Q: The target is the DUF3781 domain-containing protein from Ruminococcus: MKDNIELLKHIDELHTTDMGELRIARNTGCAPANAVEFCREIITDCDAVITRRGKNFYALCGGIEITVNASSFTIITAHKHRENIDN

The starting nanobody is: QVQLQESGGGLVQAGGSLRLSCAAAGRLSSRGVVGWFRQAPGKEREFVGTMFLRSGIAYYADSVKGRFIISRDNAKNTVYLQMNSLKPEDTAVYYCAAAEKFSIDPSAYLYWGQGTQVTVSS

Computed backbone of the complex, before any changes:
């Protein structure tokens, strides 16, 4: 809940690097130019579960996980979420 | 409350193209999505792609990305699936579906069309 509020307060600051755009596009199938907006759509979805682990926020919604650096609000990656089958 | 109807299915040669339409009657949430799923005989329903209604940005399954394009008209009552470079393994019944939030899981989708058959011959 606190992590959700903190990330959303900075939603307009989200950005990524050229390499981040390519990585997100490769992982998700979206066009590289849409990488940041795709991630913003996921993070602002009302059912997104946002947690902080170490230096990063992790936003999970609809089978996709987005990793955002908590200091710079740089989107590090986005990928299809993989559950731990052994549990 | 929302009714969806697909059209545009048919028989097409491998390498060909086909455009499906999904007409919506009723109100779709501006924060929701319209997606496409498909089901081949003896298989589970498979996610194809979905589009955010607010932005028009789409997310695609790995098996179709680069070949299929989801779009809509400015009136926002019809969503399209442009299918290019079709392969025999794309043969399936194609369904459009609507949900109030993004998901790749068919169980999250509240409204479904009846489906349209796409057959790709080699």
């Amino acid at each position: 809940m606190k992590d959700n509020i903190e990330l959303l307060k900075h939603i307009d600051e989200l950005h990524t690097t050229d390499m981040g755009e390519l990585r997100i596009a490769r992982n998700t199938g979206c066009a590289p130019a849409n990488a940041v907006e795709f991630c913003r759509e996921i993070i602002t979805d009302c059912d997104a579960v946002i947690t902080r682990r170490g230096k990063n926020f992790y936003a999970l919604c609809g089978g996709i996980e987005i990793t955002v650096n908590a200091s710079s609000f740089t989107i590090i990656t986005a990928h299809k979420h993989r559950e731990n089958i052994d549990n | 409350q929302v009714q969806l109807q697909e059209s545009g299915g048919g028989l097409v040669q491998a390498g060909g193209s086909l455009r499906l339409s999904c007409a919506a009657a009723g109100r779709l949430s501006s924060r929701g999505v319209v997606g496409w799923f498909r089901q081949a005989p003896g298989k589970e329903r498979e996610f194809v792609g979905t589009m955010f209604l607010r932005s028009g940005i789409a997310y695609y399954a790995d098996s179709v990305k680069g070949r299929f394009i989801i779009s809509r008209d400015n009136a926002k009552n019809t969503v399209y699936l442009q299918m290019n470079s079709l392969k025999p393994e794309d043969t399936a019944v194609y369904y459009c579906a609507a949900a109030e939030k993004f998901s790749i899981d068919p169980s999250a989708y509240l409204y479904w069309g009846q489906g349209t058959q796409v057959t790709v011959s080699s």

A: All the structures and changes in binding discussed here come from computation, not measurement.

Q: Numbering each chain sequentially, the binder's Ser55 in CDR2 hydrogen-bonds to the target's Glu41. What does Ser55Tyr do?

A: It is predicted to be very damaging. No reliable binding pose emerges, perhaps because a bulky ring cannot fit where a small hydroxyl side chain meets Glu41. The starting design remains the parent, the best so far and the basis for new mutations.

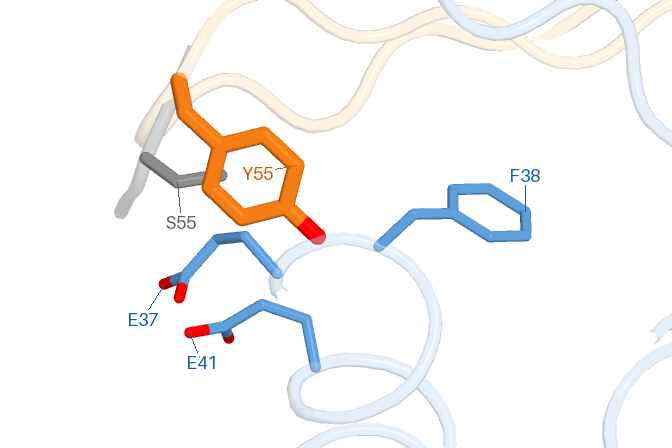
Ser55Tyr, with the old side chain gray, the new one orange, and target Glu37, Phe38 and Glu41 blue. Here and below, any dashes link polar atoms that lie close in one sampled model; some don't hold up in repeat predictions, and the text doesn't count them.

Q: What about Ser55Thr with Phe102Lys? In CDR3, Phe102 rests against target Ile42, Gly62 and Ile64, and its backbone hydrogen-bonds to Asp45.

A: The pair is a predicted gain and becomes the parent. Thr55 keeps the hydrogen bond to Glu41 and adds packing against it. Lys102 lies along target Glu41 and Ile42, forming salt bridges with Glu41 and Asp45. Target Lys80 gains bonds to binder Tyr60 and Asp62 but loses contact with Ile104. Lysine plausibly suits this acidic patch, though neither mutation can be credited alone.

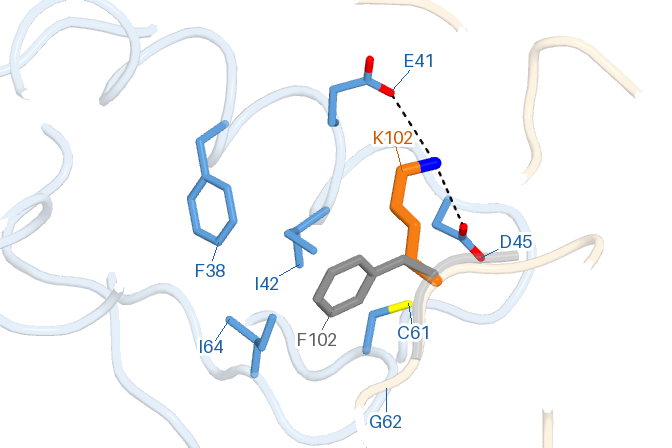
Phe102Lys among target residues including Glu41, Ile42, Asp45 and Ile64.

Q: Binder Phe52, in CDR2, sits against target Phe38, Glu41 and Ile42. How does Phe52Leu fare?

A: It brings a large predicted loss, with no trustworthy model of the complex. Leucine is still hydrophobic, so the size and flat shape of the ring probably matter.

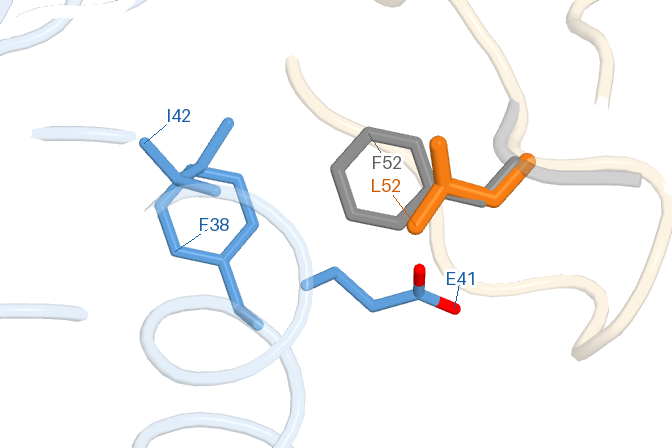
Phe52Leu overlaid on the parent's pose, beside target Phe38, Glu41 and Ile42.

Q: And Phe52His together with Ile57Phe? Ile57, in the same loop, contacts target Asn34, Glu37 and Phe38.

A: This design is predicted to be very harmful, and its placement is uncertain. Histidine may be too polar for the patch, or phenylalanine too bulky at 57, but the effects cannot be separated.

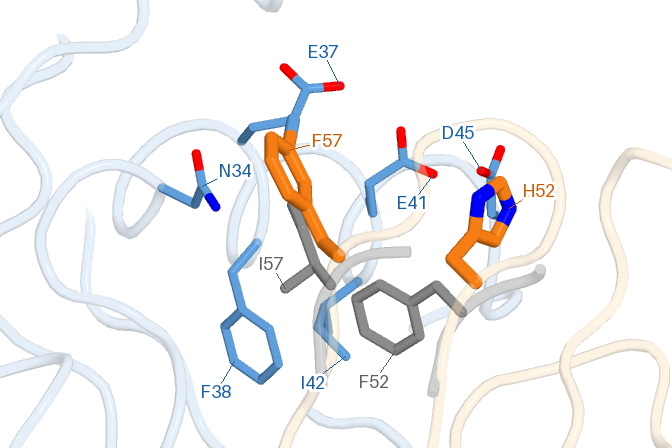
Phe52His and Ile57Phe near target Asn34, Glu37, Phe38, Glu41 and Ile42.

Q: Ala58 in CDR2 only grazes target Gly29 and Cys30. What happens with Ala58Val?

A: It is predicted to be advantageous and is carried forward. Val58 itself just brushes those residues and Thr28. Elsewhere, binder Lys65 gains a hydrogen bond to the backbone of target Asn27, and binder Ile104 settles against Ile64 and Lys80, while Tyr60 and Asp62 lose their bonds to Lys80. The benefit may be indirect, with branched valine favoring an extended backbone that positions its neighbors.

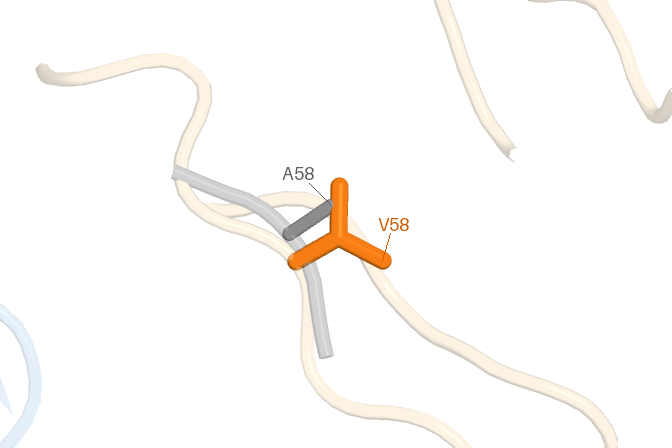
Ala58Val, with no target residue near enough to show.

Q: In CDR3, Lys101 touches target Asp47 and forms a salt bridge with it. Ile104 shares a backbone hydrogen bond with target Gly62 and contacts Gly63, Ile64 and Lys80. What of Lys101Asn plus Ile104Met?

A: The predicted loss is severe, leaving no dependable pose. Removing the charge could be responsible, as could trading a branched side chain for flexible methionine.

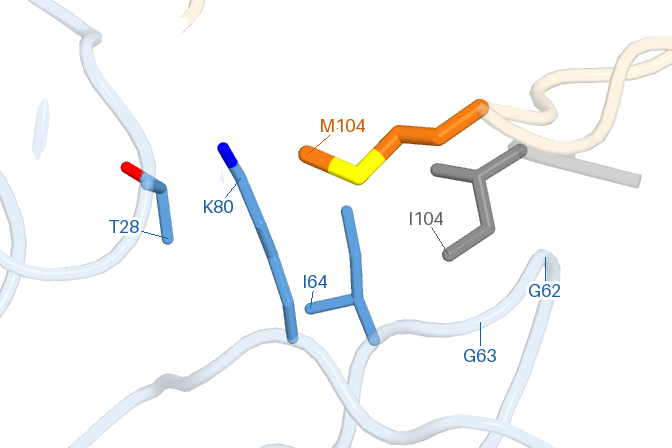
Ile104Met with target Thr28, Gly62, Gly63, Ile64 and Lys80.

Q: The binder's neighboring Asp105 scarcely reaches target Gly62. How does Asp105Asn compare?

A: It is predicted to be helpful, giving a new parent. Asn105 only skims Gly62 and Gly63, so the contacts do not explain the gain. Shedding a negative charge near an acidic target surface is one possibility.

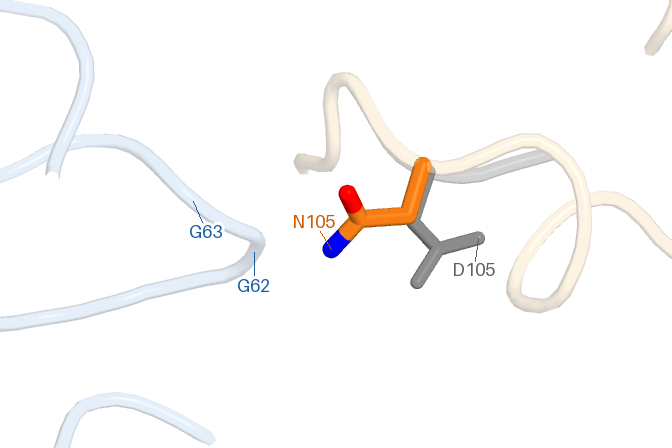
Asp105Asn beside target Gly62 and Gly63.

Q: Back at binder Phe52, against target Phe38, Glu41 and Ile42, what does Phe52Lys do?

A: It is predicted to be highly damaging, and no convincing complex forms in the model. Even with Glu41 nearby, a positive charge apparently cannot replace the ring's packing.

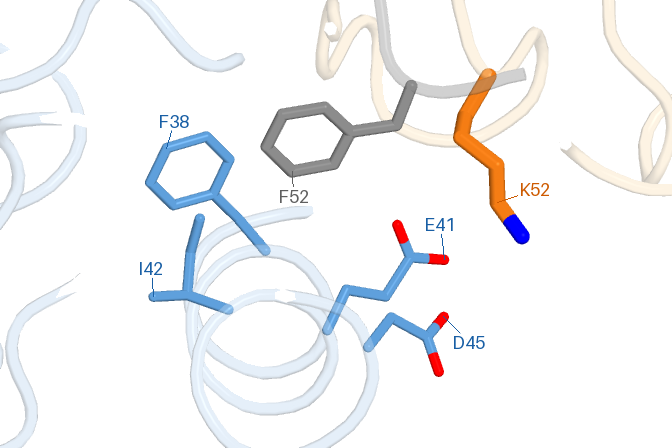
Phe52Lys with target Phe38, Glu41, Ile42 and Asp45.

Q: Tyr59 in CDR2 lies against target Thr28, Phe38 and Ile64 and hydrogen-bonds to the backbone of Lys80. What about Tyr59Asn?

A: A large predicted loss follows, with the pose unresolved. Short, polar asparagine probably covers this mostly hydrophobic surface poorly.

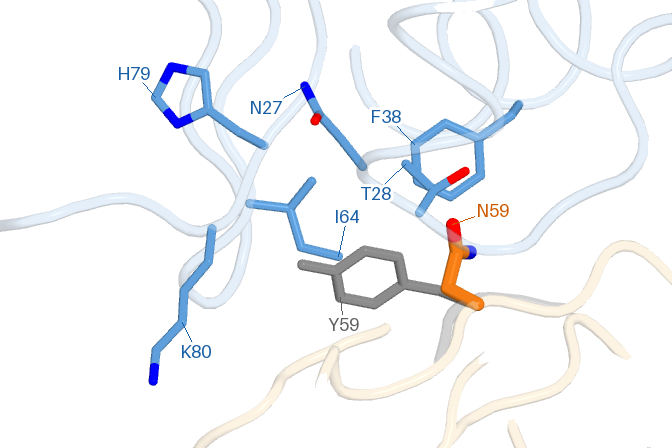
Tyr59Asn overlaid on the parent's pose, near target Thr28, Phe38, Ile64 and Lys80.

Q: Ser103 in CDR3 nestles against target Gly62 and hydrogen-bonds to its backbone. How does Ser103Ile do?

A: It is predicted to be very harmful, and the binder cannot be placed reliably. Isoleucine lacks the hydroxyl and likely crowds a close approach to the target's loop.

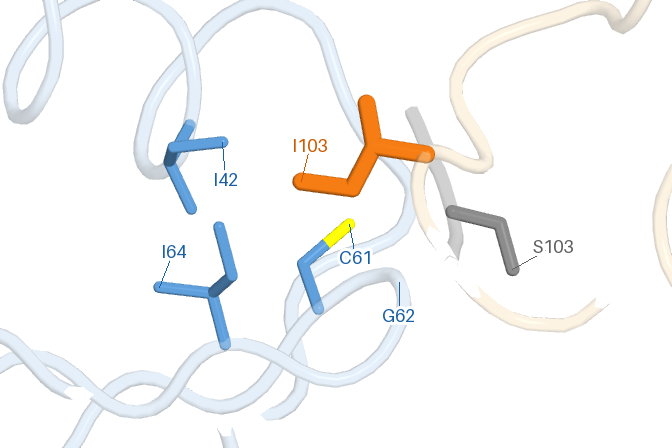
Ser103Ile with target Ile42, Cys61, Gly62 and Ile64.

Q: Suppose Lys101Leu and Lys102Tyr come together. Binder Lys101 pairs with target Asp47, while Lys102 pairs with Glu41 and Asp45 and touches Ile42.

A: Together they give a heavy predicted loss and no credible pose. Neither new residue can form salt bridges, a likely cost on this acidic surface, although each mutation's share is unknown.

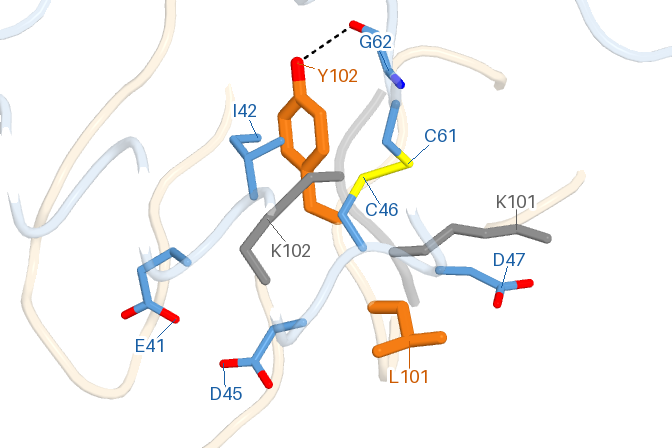
Lys101Leu and Lys102Tyr near target Glu41, Ile42, Asp45 and Asp47.

Q: Binder Val58 makes only faint contact with target Thr28, Gly29 and Cys30. What does Val58Pro change?

A: It is predicted to be damaging, though less drastically, so valine stays. Pro58 lightly touches Thr28, Cys30 and Phe38. Binder Arg31 and Arg54 gain salt bridges to target Asp45, and Lys102 reaches Cys46. However, Arg54 loses its bridge to Glu37, Lys101 its packing against Asp47, and Lys102 its backbone bond to Asp45. Proline's constrained backbone may shift the whole fit.

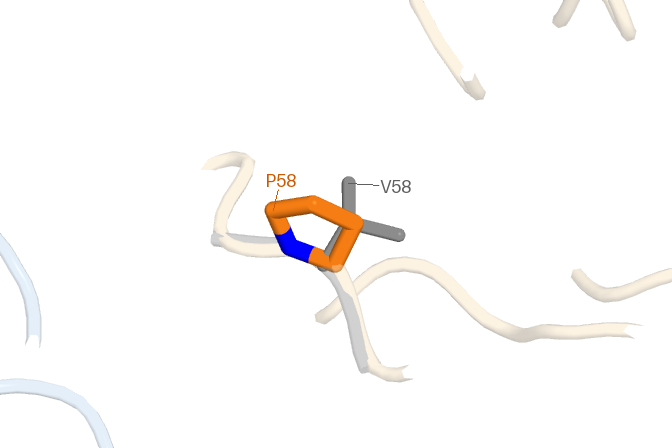
Val58Pro, with no target residue within drawing range.

Q: What if binder Ser103, hydrogen-bonded to target Gly62, takes the mutation Ser103Tyr?

A: The predicted loss is large, and the binding mode is unclear. Tyrosine has a hydroxyl but carries it much farther out. As with isoleucine, size seems a likely problem.

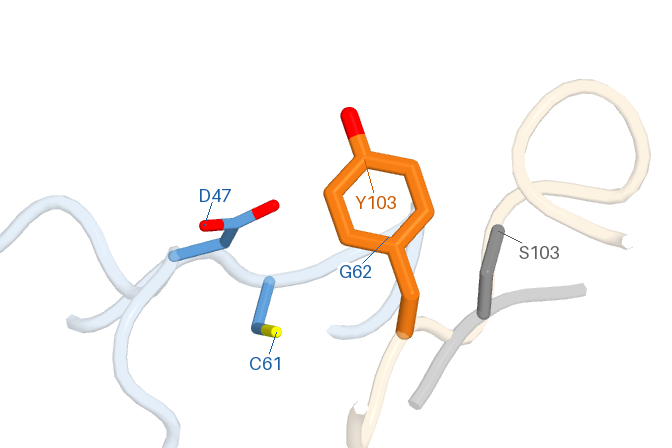
Ser103Tyr overlaid on the parent's pose, beside target Asp47, Cys61 and Gly62.

Q: And Tyr59Arg, replacing the binder's ring against target Thr28, Phe38 and Ile64?

A: That is predicted to be strongly harmful, with no well-defined complex. Arginine has length, but its charged tip probably suits this nonpolar patch poorly.

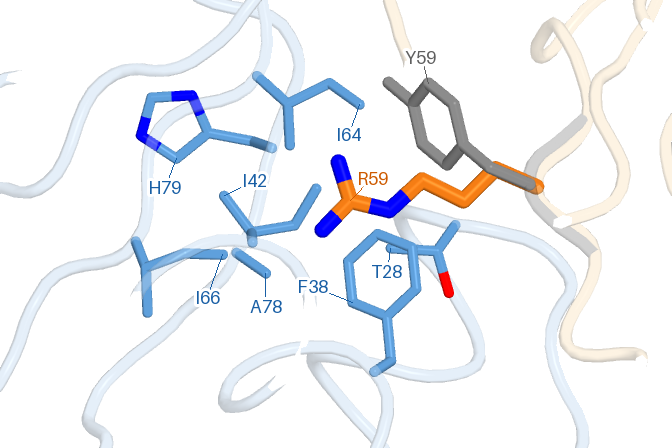
Tyr59Arg overlaid on the parent's pose, near target Thr28, Phe38, Ile42 and Ile64.

Q: How about Tyr59Ile, given the tyrosine's packing there and its hydrogen bond to target Lys80?

A: This mutation is predicted to be advantageous and joins the parent. Ile59 keeps contact with Thr28 and Phe38 while giving up Ile64 and the hydrogen bond. In CDR1, Arg31 gains salt bridges to target Asp45 and Asp47. Binder Arg54 loses its bridges to Glu37 and Glu41, and Lys65 its bond to Asn27. Set beside asparagine and arginine, isoleucine suggests that hydrophobic packing matters more here than the ring or hydroxyl.

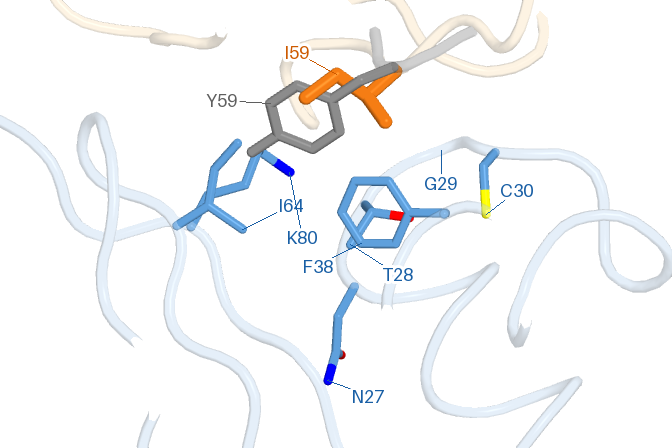
Tyr59Ile among target residues including Thr28, Phe38, Ile64 and Lys80.

Q: Arg54 in CDR2 now forms a salt bridge with target Asp45. What does Arg54Lys do?

A: It is predicted to be tolerated, with essentially no change, so the parent keeps arginine. Lys54 makes the same bridge, suggesting that either positive side chain serves.

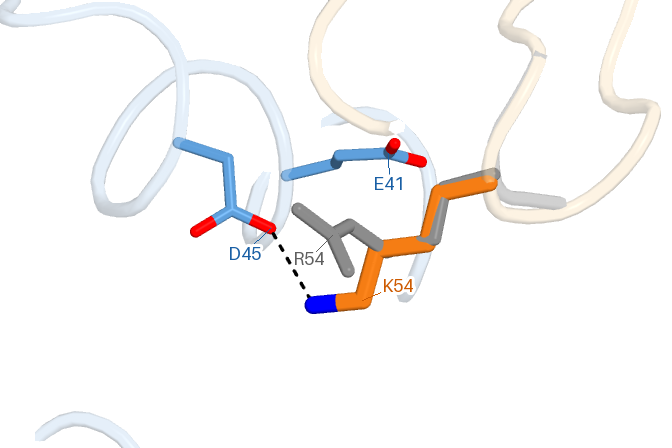
Arg54Lys beside target Glu41 and Asp45.

Q: Which design is best overall?

A: The one combining Ser55Thr, Ala58Val, Tyr59Ile, Phe102Lys and Asp105Asn, a large predicted gain over the start with a confidently modelled interface: QVQLQESGGGLVQAGGSLRLSCAAAGRLSSRGVVGWFRQAPGKEREFVGTMFLRTGIVIYADSVKGRFIISRDNAKNTVYLQMNSLKPEDTAVYYCAAAEKKSINPSAYLYWGQGTQVTVSS

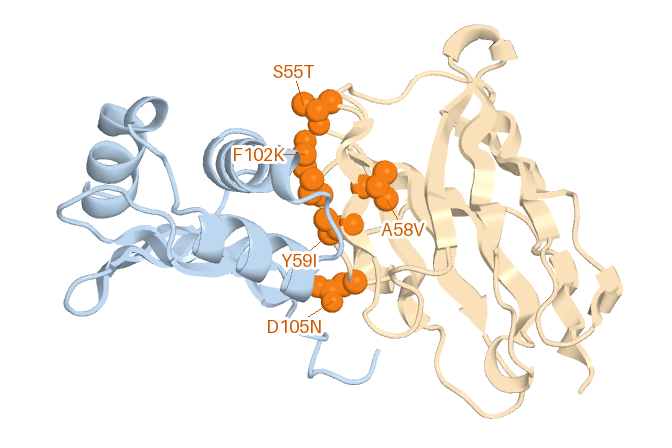
The final complex, with the target pale blue, the binder pale orange and the mutated side chains as orange spheres.

Q: What does this target want from a binder?

A: The predictions favor hydrophobic CDR2 side chains around target Phe38: phenylalanine at 52 and isoleucine at 57 and 59, with valine at 58. Beside them, they favor a small hydroxyl residue at 55 for target Glu41, and positive charges at binder 31, 54 and 102 facing the acidic stretch of Glu41, Asp45 and Asp47.

In CDR3, Ser103 and Ile104 hold the backbone of target Gly62. Neutral asparagine is preferred to aspartate at 105, and in the final model it and Ser107 hydrogen-bond to target Glu83. Framework Tyr60, Asp62 and Lys65 add polar contacts with target Thr28, Lys80 and Arg26.

The predictions argue against replacing Phe52, adding much bulk at 55 or 103, putting proline at 58, or making 59 strongly polar or charged. Changes at 57, 101 and 104 deserve caution too, though their predicted losses come only from paired mutations.